# Reading a minibinder's interface with a DUF6966 protein

Our starting design is a 90-residue minibinder set against a DUF6966 domain-containing protein from Gammaproteobacteria. Every structure and outcome here comes from computation, with nothing measured in an assay.

Target sequence: MNHRREQLEELNVRLGELLLVLTQDPLCQWHKHFAKCQQRAAFLLSQGFTQSDLNELSGSVKHVYGGAGSFNDYAPVRANADGSFGIIAGMDHLSELSSKVYDSALAIRVISHAP

Starting design: GFKSMPFKNLPSIAPFPPLFQRIVLSMLQRVVEAYIKNGLSEEELREEAKYRLERARNLLRKAGASEEVVEEIMKHATILAKEVLEKLLQ

The binder's second helix lies along target residues 72–79, with binder R22 also reaching target D25. Its third helix meets the target loop around A68 and the acidic target D73. Binder F7, L10, L25, L28 and V84 gather around F85, on a target strand.

Each design is made from the best so far, the incumbent, and compared with it. Mutations carry forward only when their design takes over. Residues belong to the binder unless marked as the target's.

## Design 1: R30V

After R30V, does the binder hold the target more or less avidly?

Prediction: Far less avidly.

R30, on helix 2, hydrogen-bonds to the backbone of target N72 and Y74. Valine is short and has no side-chain donor, which probably explains why the variant cannot be placed reliably on the target.

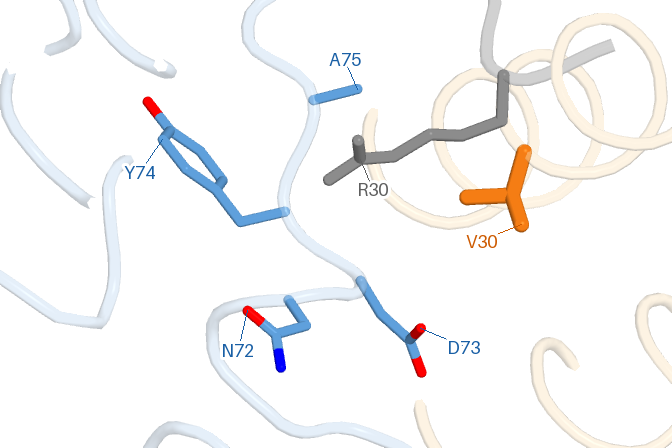
R30V beside target N72, D73 and Y74, with the old side chain gray, the new one orange and target residues blue. Each close-up shows one of several predicted models, with close polar atoms joined by dashes; the discussion ignores those that don't recur across predictions.

## Design 2: R22K

Does the R22K variant retain less predicted affinity than the incumbent?

Prediction: Yes, much less.

From helix 2, R22 forms a salt bridge with target D25, rests against target L27 and V77, and hydrogen-bonds to the latter's backbone. With lysine, no convincing complex emerges. The charge survives, but one amino group probably cannot serve as many partners as arginine's broad guanidinium.

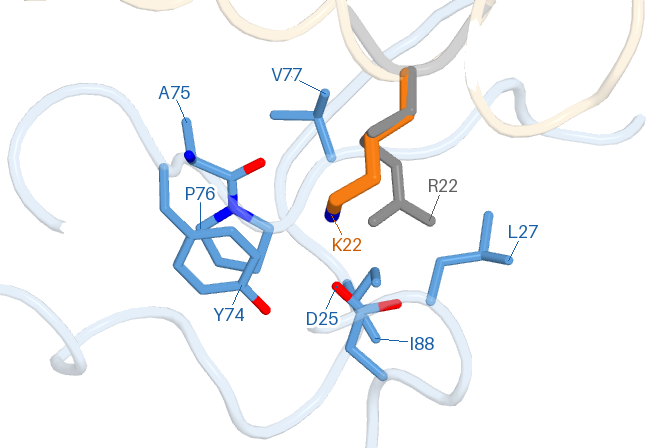
R22K laid onto the earlier pose, near target D25, L27 and V77.

## Design 3: S4L

Briefly, what does S4L do to binding?

Prediction: It impairs it.

S4, in the binder's first strand, only grazes target S84 and F85, yet the leucine variant's placement is uncertain. Such light contacts do not explain the loss.

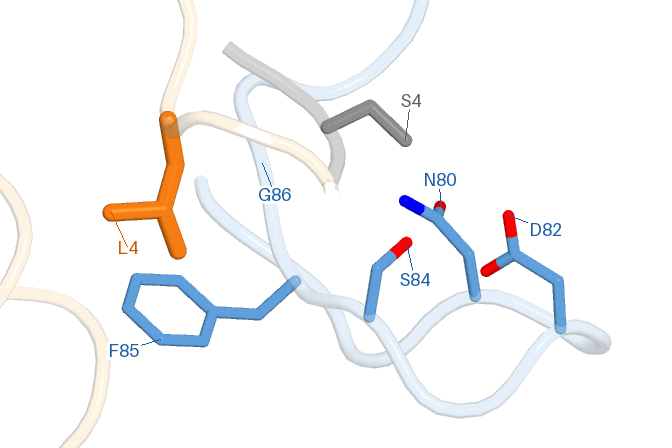
S4L laid onto the earlier pose, near target S84 and F85.

## Design 4: Q29M

For binding, is Q29M an improvement or a regression?

Prediction: A large regression.

Binder Q29, on helix 2, lies against target V77 and I87. Methionine looks suited to those hydrophobic neighbours, but the variant finds no dependable fit. A polar tip may matter here, although the contacts do not show why.

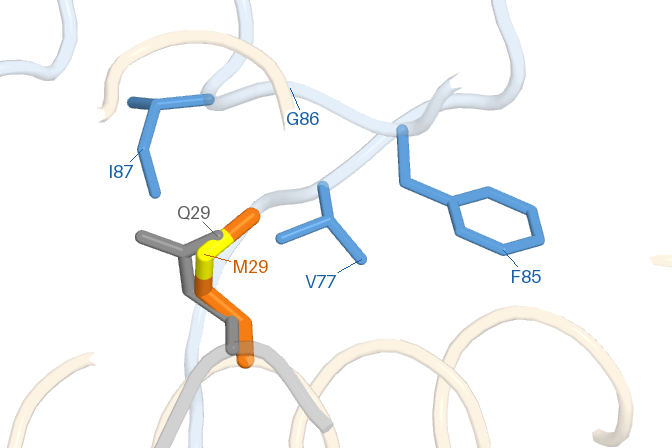
Q29M beside target V77 and I87.

## Design 5: F7L

Does F7L leave binding unchanged?

Prediction: No, binding goes up, and this design becomes the incumbent.

Either residue in this loop makes a backbone hydrogen bond with target G83 and touches target F85. The differences lie nearby: K3 and M5 gain backbone bonds with target I87 and F85 respectively, M5 settles against that ring, and L10 loses target G83. The smaller leucine may let the binder's N-terminal segment pair with the target strand.

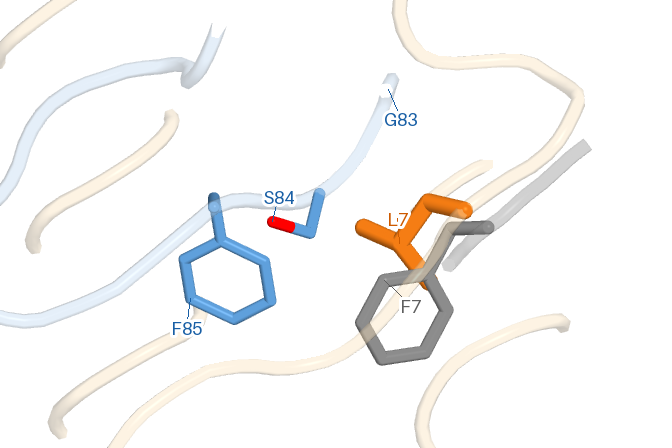
F7L beside target G83, S84 and F85.

## Design 6: L10N

How would you rate L10N: helps, hurts or neutral?

Prediction: It hurts badly.

In the incumbent, L10 on helix 1 nestles against target A79, S84 and F85. Asparagine leaves the binding arrangement unresolved, plausibly because a polar amide is a poor cover for this largely nonpolar patch.

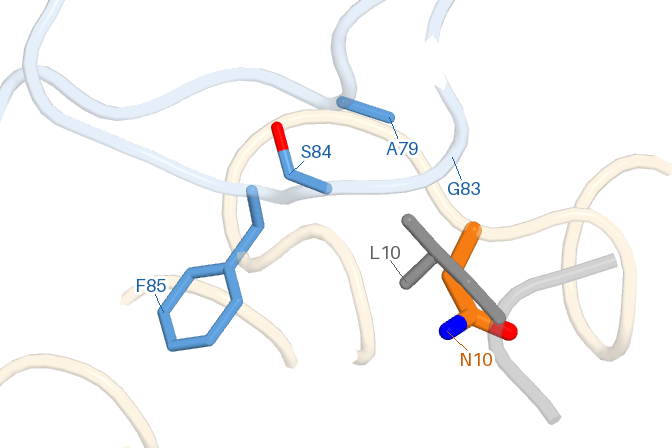
L10N laid onto the earlier pose, near target A79, S84 and F85.

## Design 7: R22K in the F7L background

With L7 in place, does R22K make binding more or less avid?

Prediction: Far less avid.

R22 still ties together target D25, L27 and V77, and lysine again yields no trustworthy placement. Better strand pairing elsewhere apparently cannot make up for arginine's network.

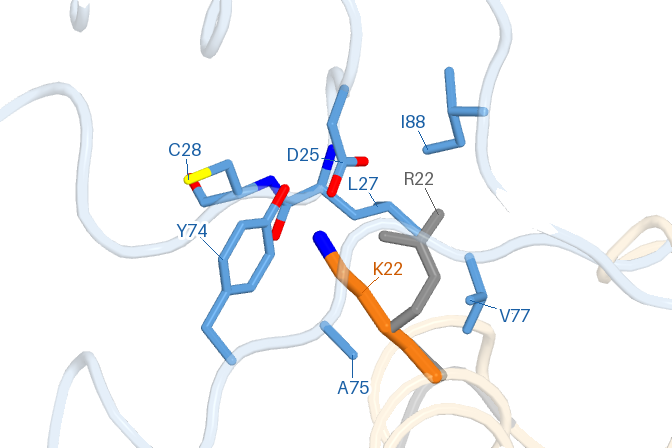
R22K laid onto the F7L design's pose, near target D25, L27 and V77.

## Design 8: P18Y

Does the P18Y variant retain less modelled affinity than the incumbent?

Prediction: Yes, far less.

P18, early in helix 2, just brushes target L27. Tyrosine makes fuller contact with it, but R22 loses its own contact with that leucine, and R55 no longer packs against target D73. The ring may gain its place at the expense of more valuable interactions.

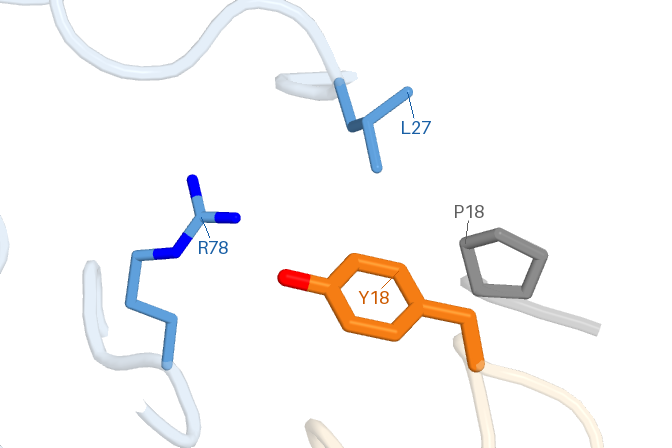
P18Y beside target L27 and R78.

## Design 9: R30K

In short, how does R30K affect binding?

Prediction: It improves it, and K30 joins L7 in the incumbent.

Lysine keeps the hydrogen bonds to the backbone of target N72 and Y74. It also leans on target D73, as M27 now does. Unlike valine, it offers a long, positively charged donor, which seems to suit backbone carbonyls beside an acidic residue. Notice that the same arginine-to-lysine swap fares very differently at positions 22 and 30.

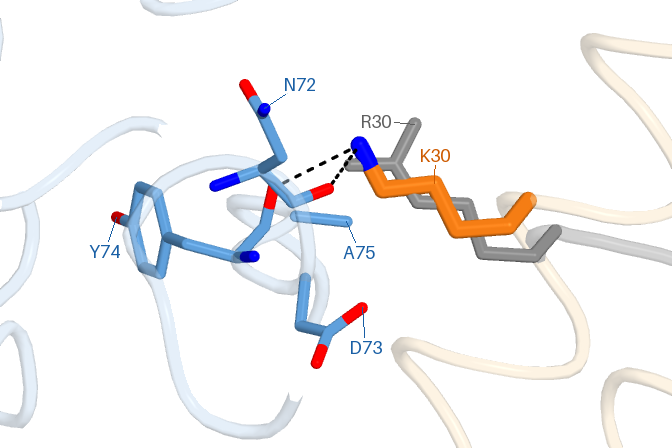
R30K beside target N72, D73 and Y74.

## Design 10: S26E and R52A

Are S26E and R52A together an improvement or a regression?

Prediction: A severe regression.

S26, on helix 2, hydrogen-bonds to the backbone of target A75, while R52, on helix 3, forms a salt bridge with target D73. The double mutant has no clear docking position. Glutamate may crowd the backbone, and alanine cannot pair with a charge, but we cannot divide the blame.

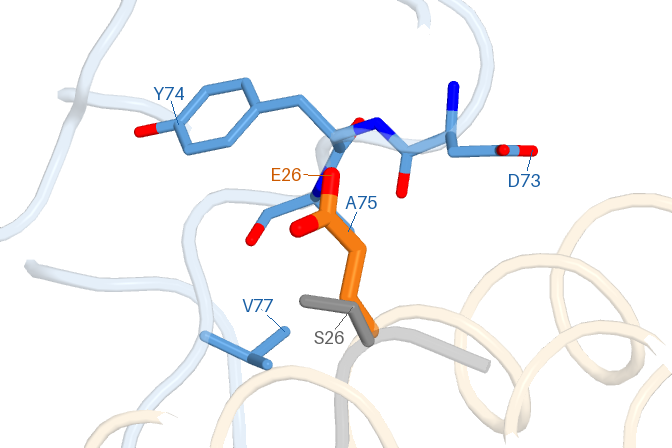
S26E laid onto the earlier pose, near target D73, Y74 and A75.

## Design 11: L59G

Is binding the same after L59G?

Prediction: No, it rises, and G59 is carried forward.

L59, on helix 3, presses against target D73, whereas glycine merely skims target G69. M27 also loses target D73, but P18, L19 and N58 gain contacts with target L27, Q29 and A68 respectively. Glycine usually destabilizes a helix, yet removing bulk here may let the binder seat itself better.

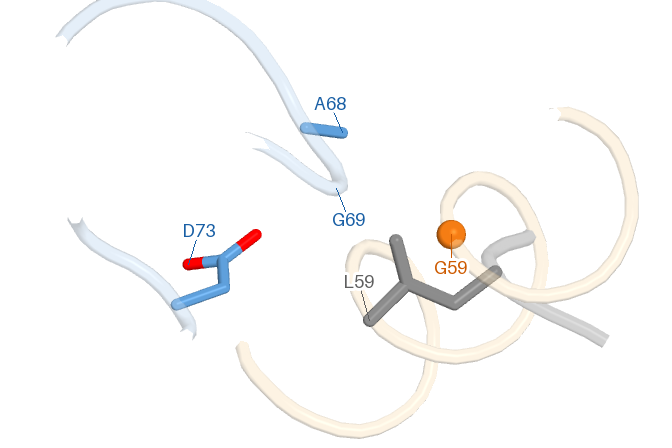
L59G beside target A68, G69 and D73.

## Design 12: K30S

Does K30S help, hurt or make no difference?

Prediction: It hurts.

Lysine's bonds to the backbone of target N72 and Y74 disappear, and serine scarcely reaches target D73. Taken with valine's result, this suggests that position 30 needs length as well as a hydrogen-bond donor.

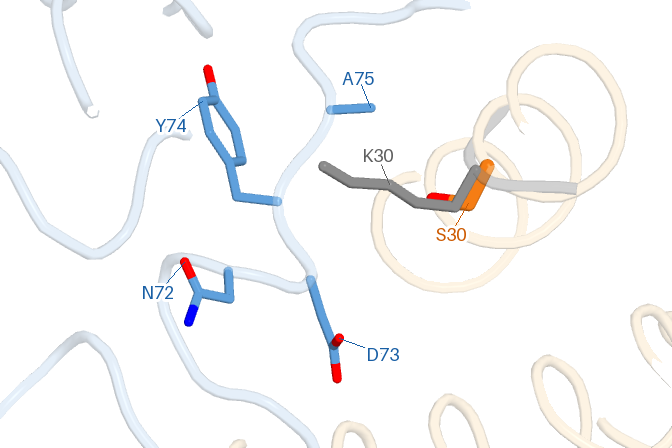
K30S beside target N72, D73 and Y74.

## Design 13: R55V

After R55V, is the target bound more or less avidly?

Prediction: Much less avidly.

From helix 3, R55 hydrogen-bonds to the backbone of target G67, lies along target A68 and D73, and forms a salt bridge with that aspartate. Valine keeps only the packing against target D73. The lost charge and reach are the likely cost.

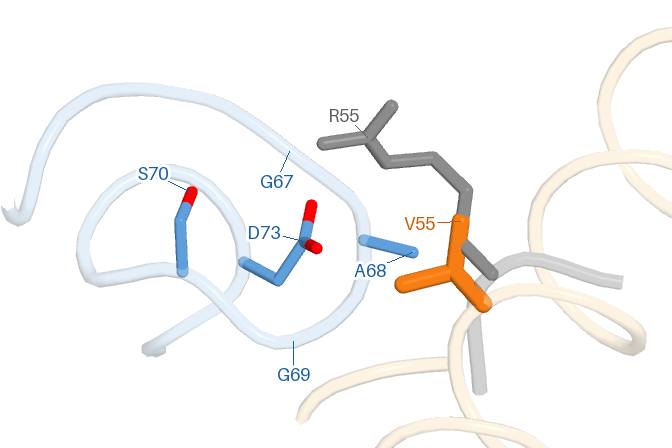
R55V beside target G67, A68 and D73.

## Design 14: S26I

Should we expect S26I to retain less affinity than the incumbent?

Prediction: Yes, a great deal less.

Isoleucine touches target Y74, A75 and V77 but gives up serine's hydrogen bond to the backbone of target A75. New contacts appear elsewhere, including a salt bridge from K3 to target D92, while L10, L19 and R55 lose target A79, Q29 and A68 respectively. The branched side chain seems to shift an interface that fits closely around a small hydroxyl.

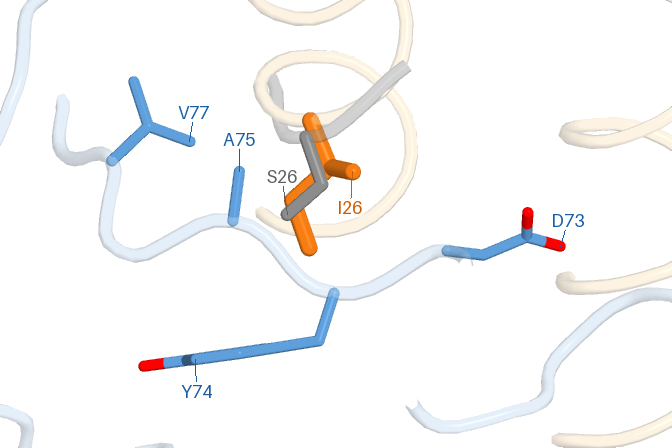
S26I beside target Y74, A75 and V77.

## Design 15: F2D

Briefly, what effect has F2D on binding?

Prediction: Essentially none, so the incumbent stays.

In this comparison, neither phenylalanine nor aspartate in the N-terminal loop keeps a lasting contact with the target. That is probably why so drastic a chemical change matters so little.

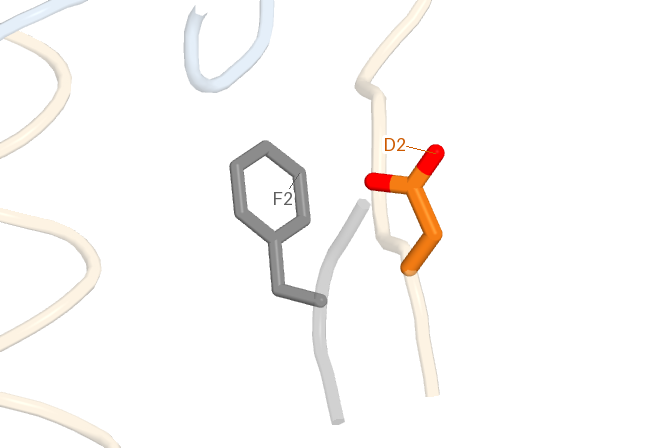
F2D with the old binder laid onto the new pose and no target residue close enough to draw.

## Design 16: Q29Y and N58T

Is the design with Q29Y and N58T an improvement or a regression?

Prediction: An improvement, and both mutations enter the incumbent.

Y29 covers target A75, V77 and I87, as glutamine does, and T58 on helix 3 keeps asparagine's contact with target A68. Elsewhere, F2 now meets target F85, and K3 picks up a backbone bond with target I87. Tyrosine may fill the hydrophobic patch better while keeping a polar tip, but neither mutation is tested alone, so the credit belongs to the pair.

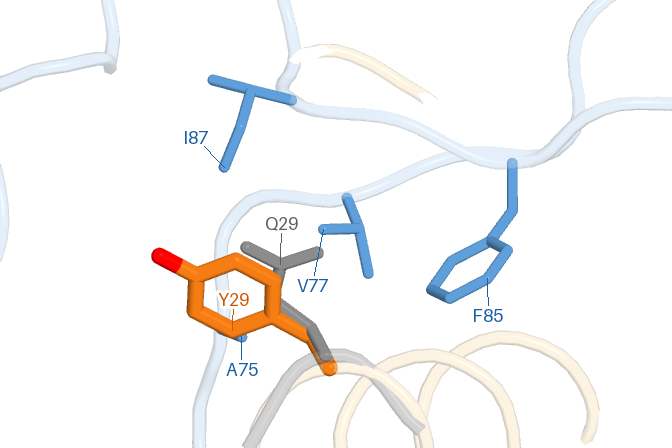
Q29Y beside target A75, V77 and I87.

## Design 17: E33S

Does E33S leave binding unchanged?

Prediction: Yes, about unchanged, and the incumbent keeps E33.

This helix 2 glutamate has only a glancing contact with target S95, and serine has no consistent partner. There appears to be little to lose at this edge.

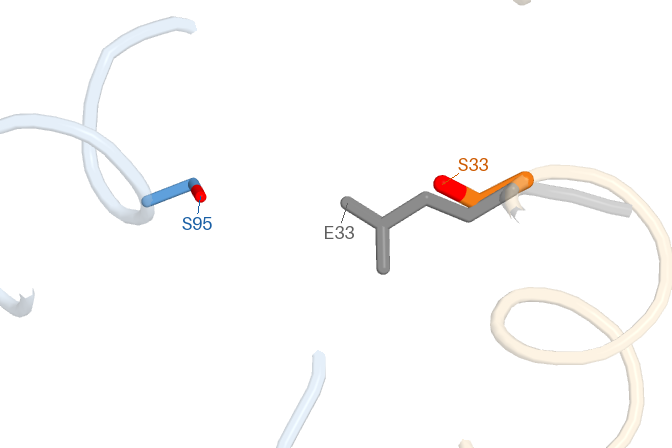
E33S beside target S95.

## Design 18: L25G

What is your verdict on L25G: helpful, harmful or neutral?

Prediction: Very harmful.

L25, on helix 2, fits against target R78, A79 and F85, while glycine hardly reaches target V77 and F85. L10 gains contact with target F85, but F2 loses it, and K3 and M5 lose their backbone bonds to the target strand. Leucine's bulk probably supports the cluster that holds this pairing in place.

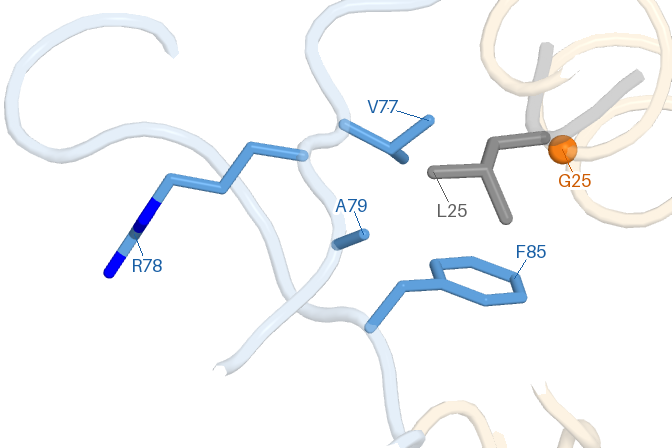
L25G beside target R78, A79 and F85.

## Design 19: M5N

With M5N, does the binder hold on more or less avidly?

Prediction: Far less avidly.

M5, in the first strand, both packs against target F85 and bonds to its backbone. Asparagine makes only faint contact. F2 also loses that ring, and K3 and L7 lose their backbone bonds with target I87 and G83. The backbone pairing seems to depend on a hydrophobic side chain anchoring it.

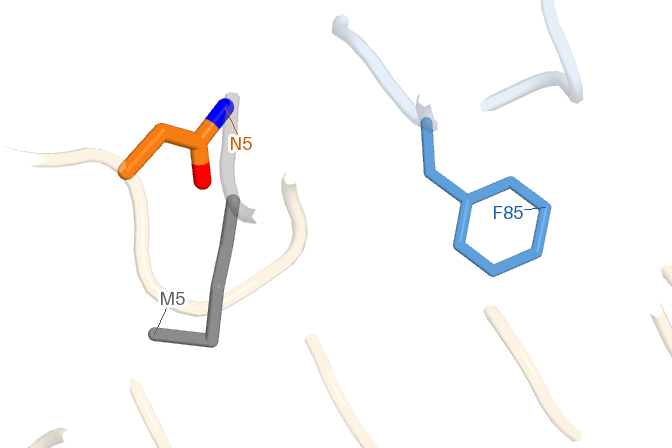
M5N beside target F85, with the old binder laid onto the new pose.

## The final design

The best design overall is design 16, carrying F7L, Q29Y, R30K, N58T and L59G. It is predicted to bind far better than the start, and its interface is modelled with confidence.

Final sequence: GFKSMPLKNLPSIAPFPPLFQRIVLSMLYKVVEAYIKNGLSEEELREEAKYRLERARTGLRKAGASEEVVEEIMKHATILAKEVLEKLLQ

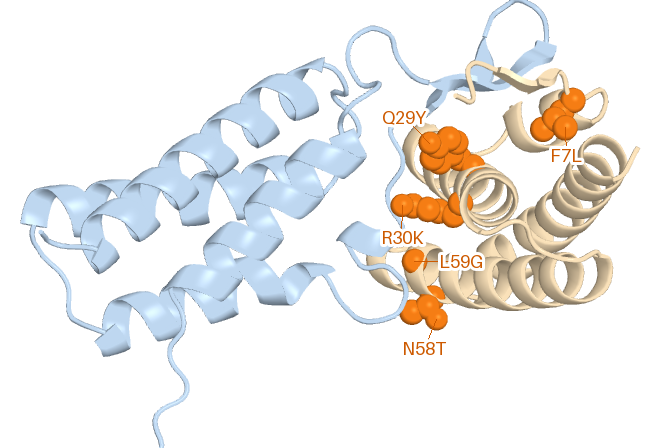
The final complex, with the target pale blue, the binder pale orange and side chains that differ from the start as orange spheres.

## What does this target want from a binder?

Around target F85 and its neighbours, the predictions favor hydrophobic side chains: methionine at binder position 5 and leucine at 7, 10 and 25. These accompany backbone pairing from K3, M5 and L7 to the target strand.

Along the target's exposed backbone and acidic residues, they favor hydrogen-bond donors of particular sizes. That means arginine at 22 for target D25 and V77, a small serine at 26 for target A75, lysine ahead of arginine at 30 for target N72 and Y74, and arginine at 55 for target G67 and D73. They also favor glycine over leucine at 59, and Y29 together with T58.

The changes they disfavor are asparagine at 5 or 10, glycine at 25, lysine at 22, added bulk at 26, and short side chains at 30 or 55, along with methionine at 29. Positions 2 and 33 tolerate the mutations tried, but light contact is no guarantee of freedom: leucine at 4 and tyrosine at 18 are both predicted to weaken binding.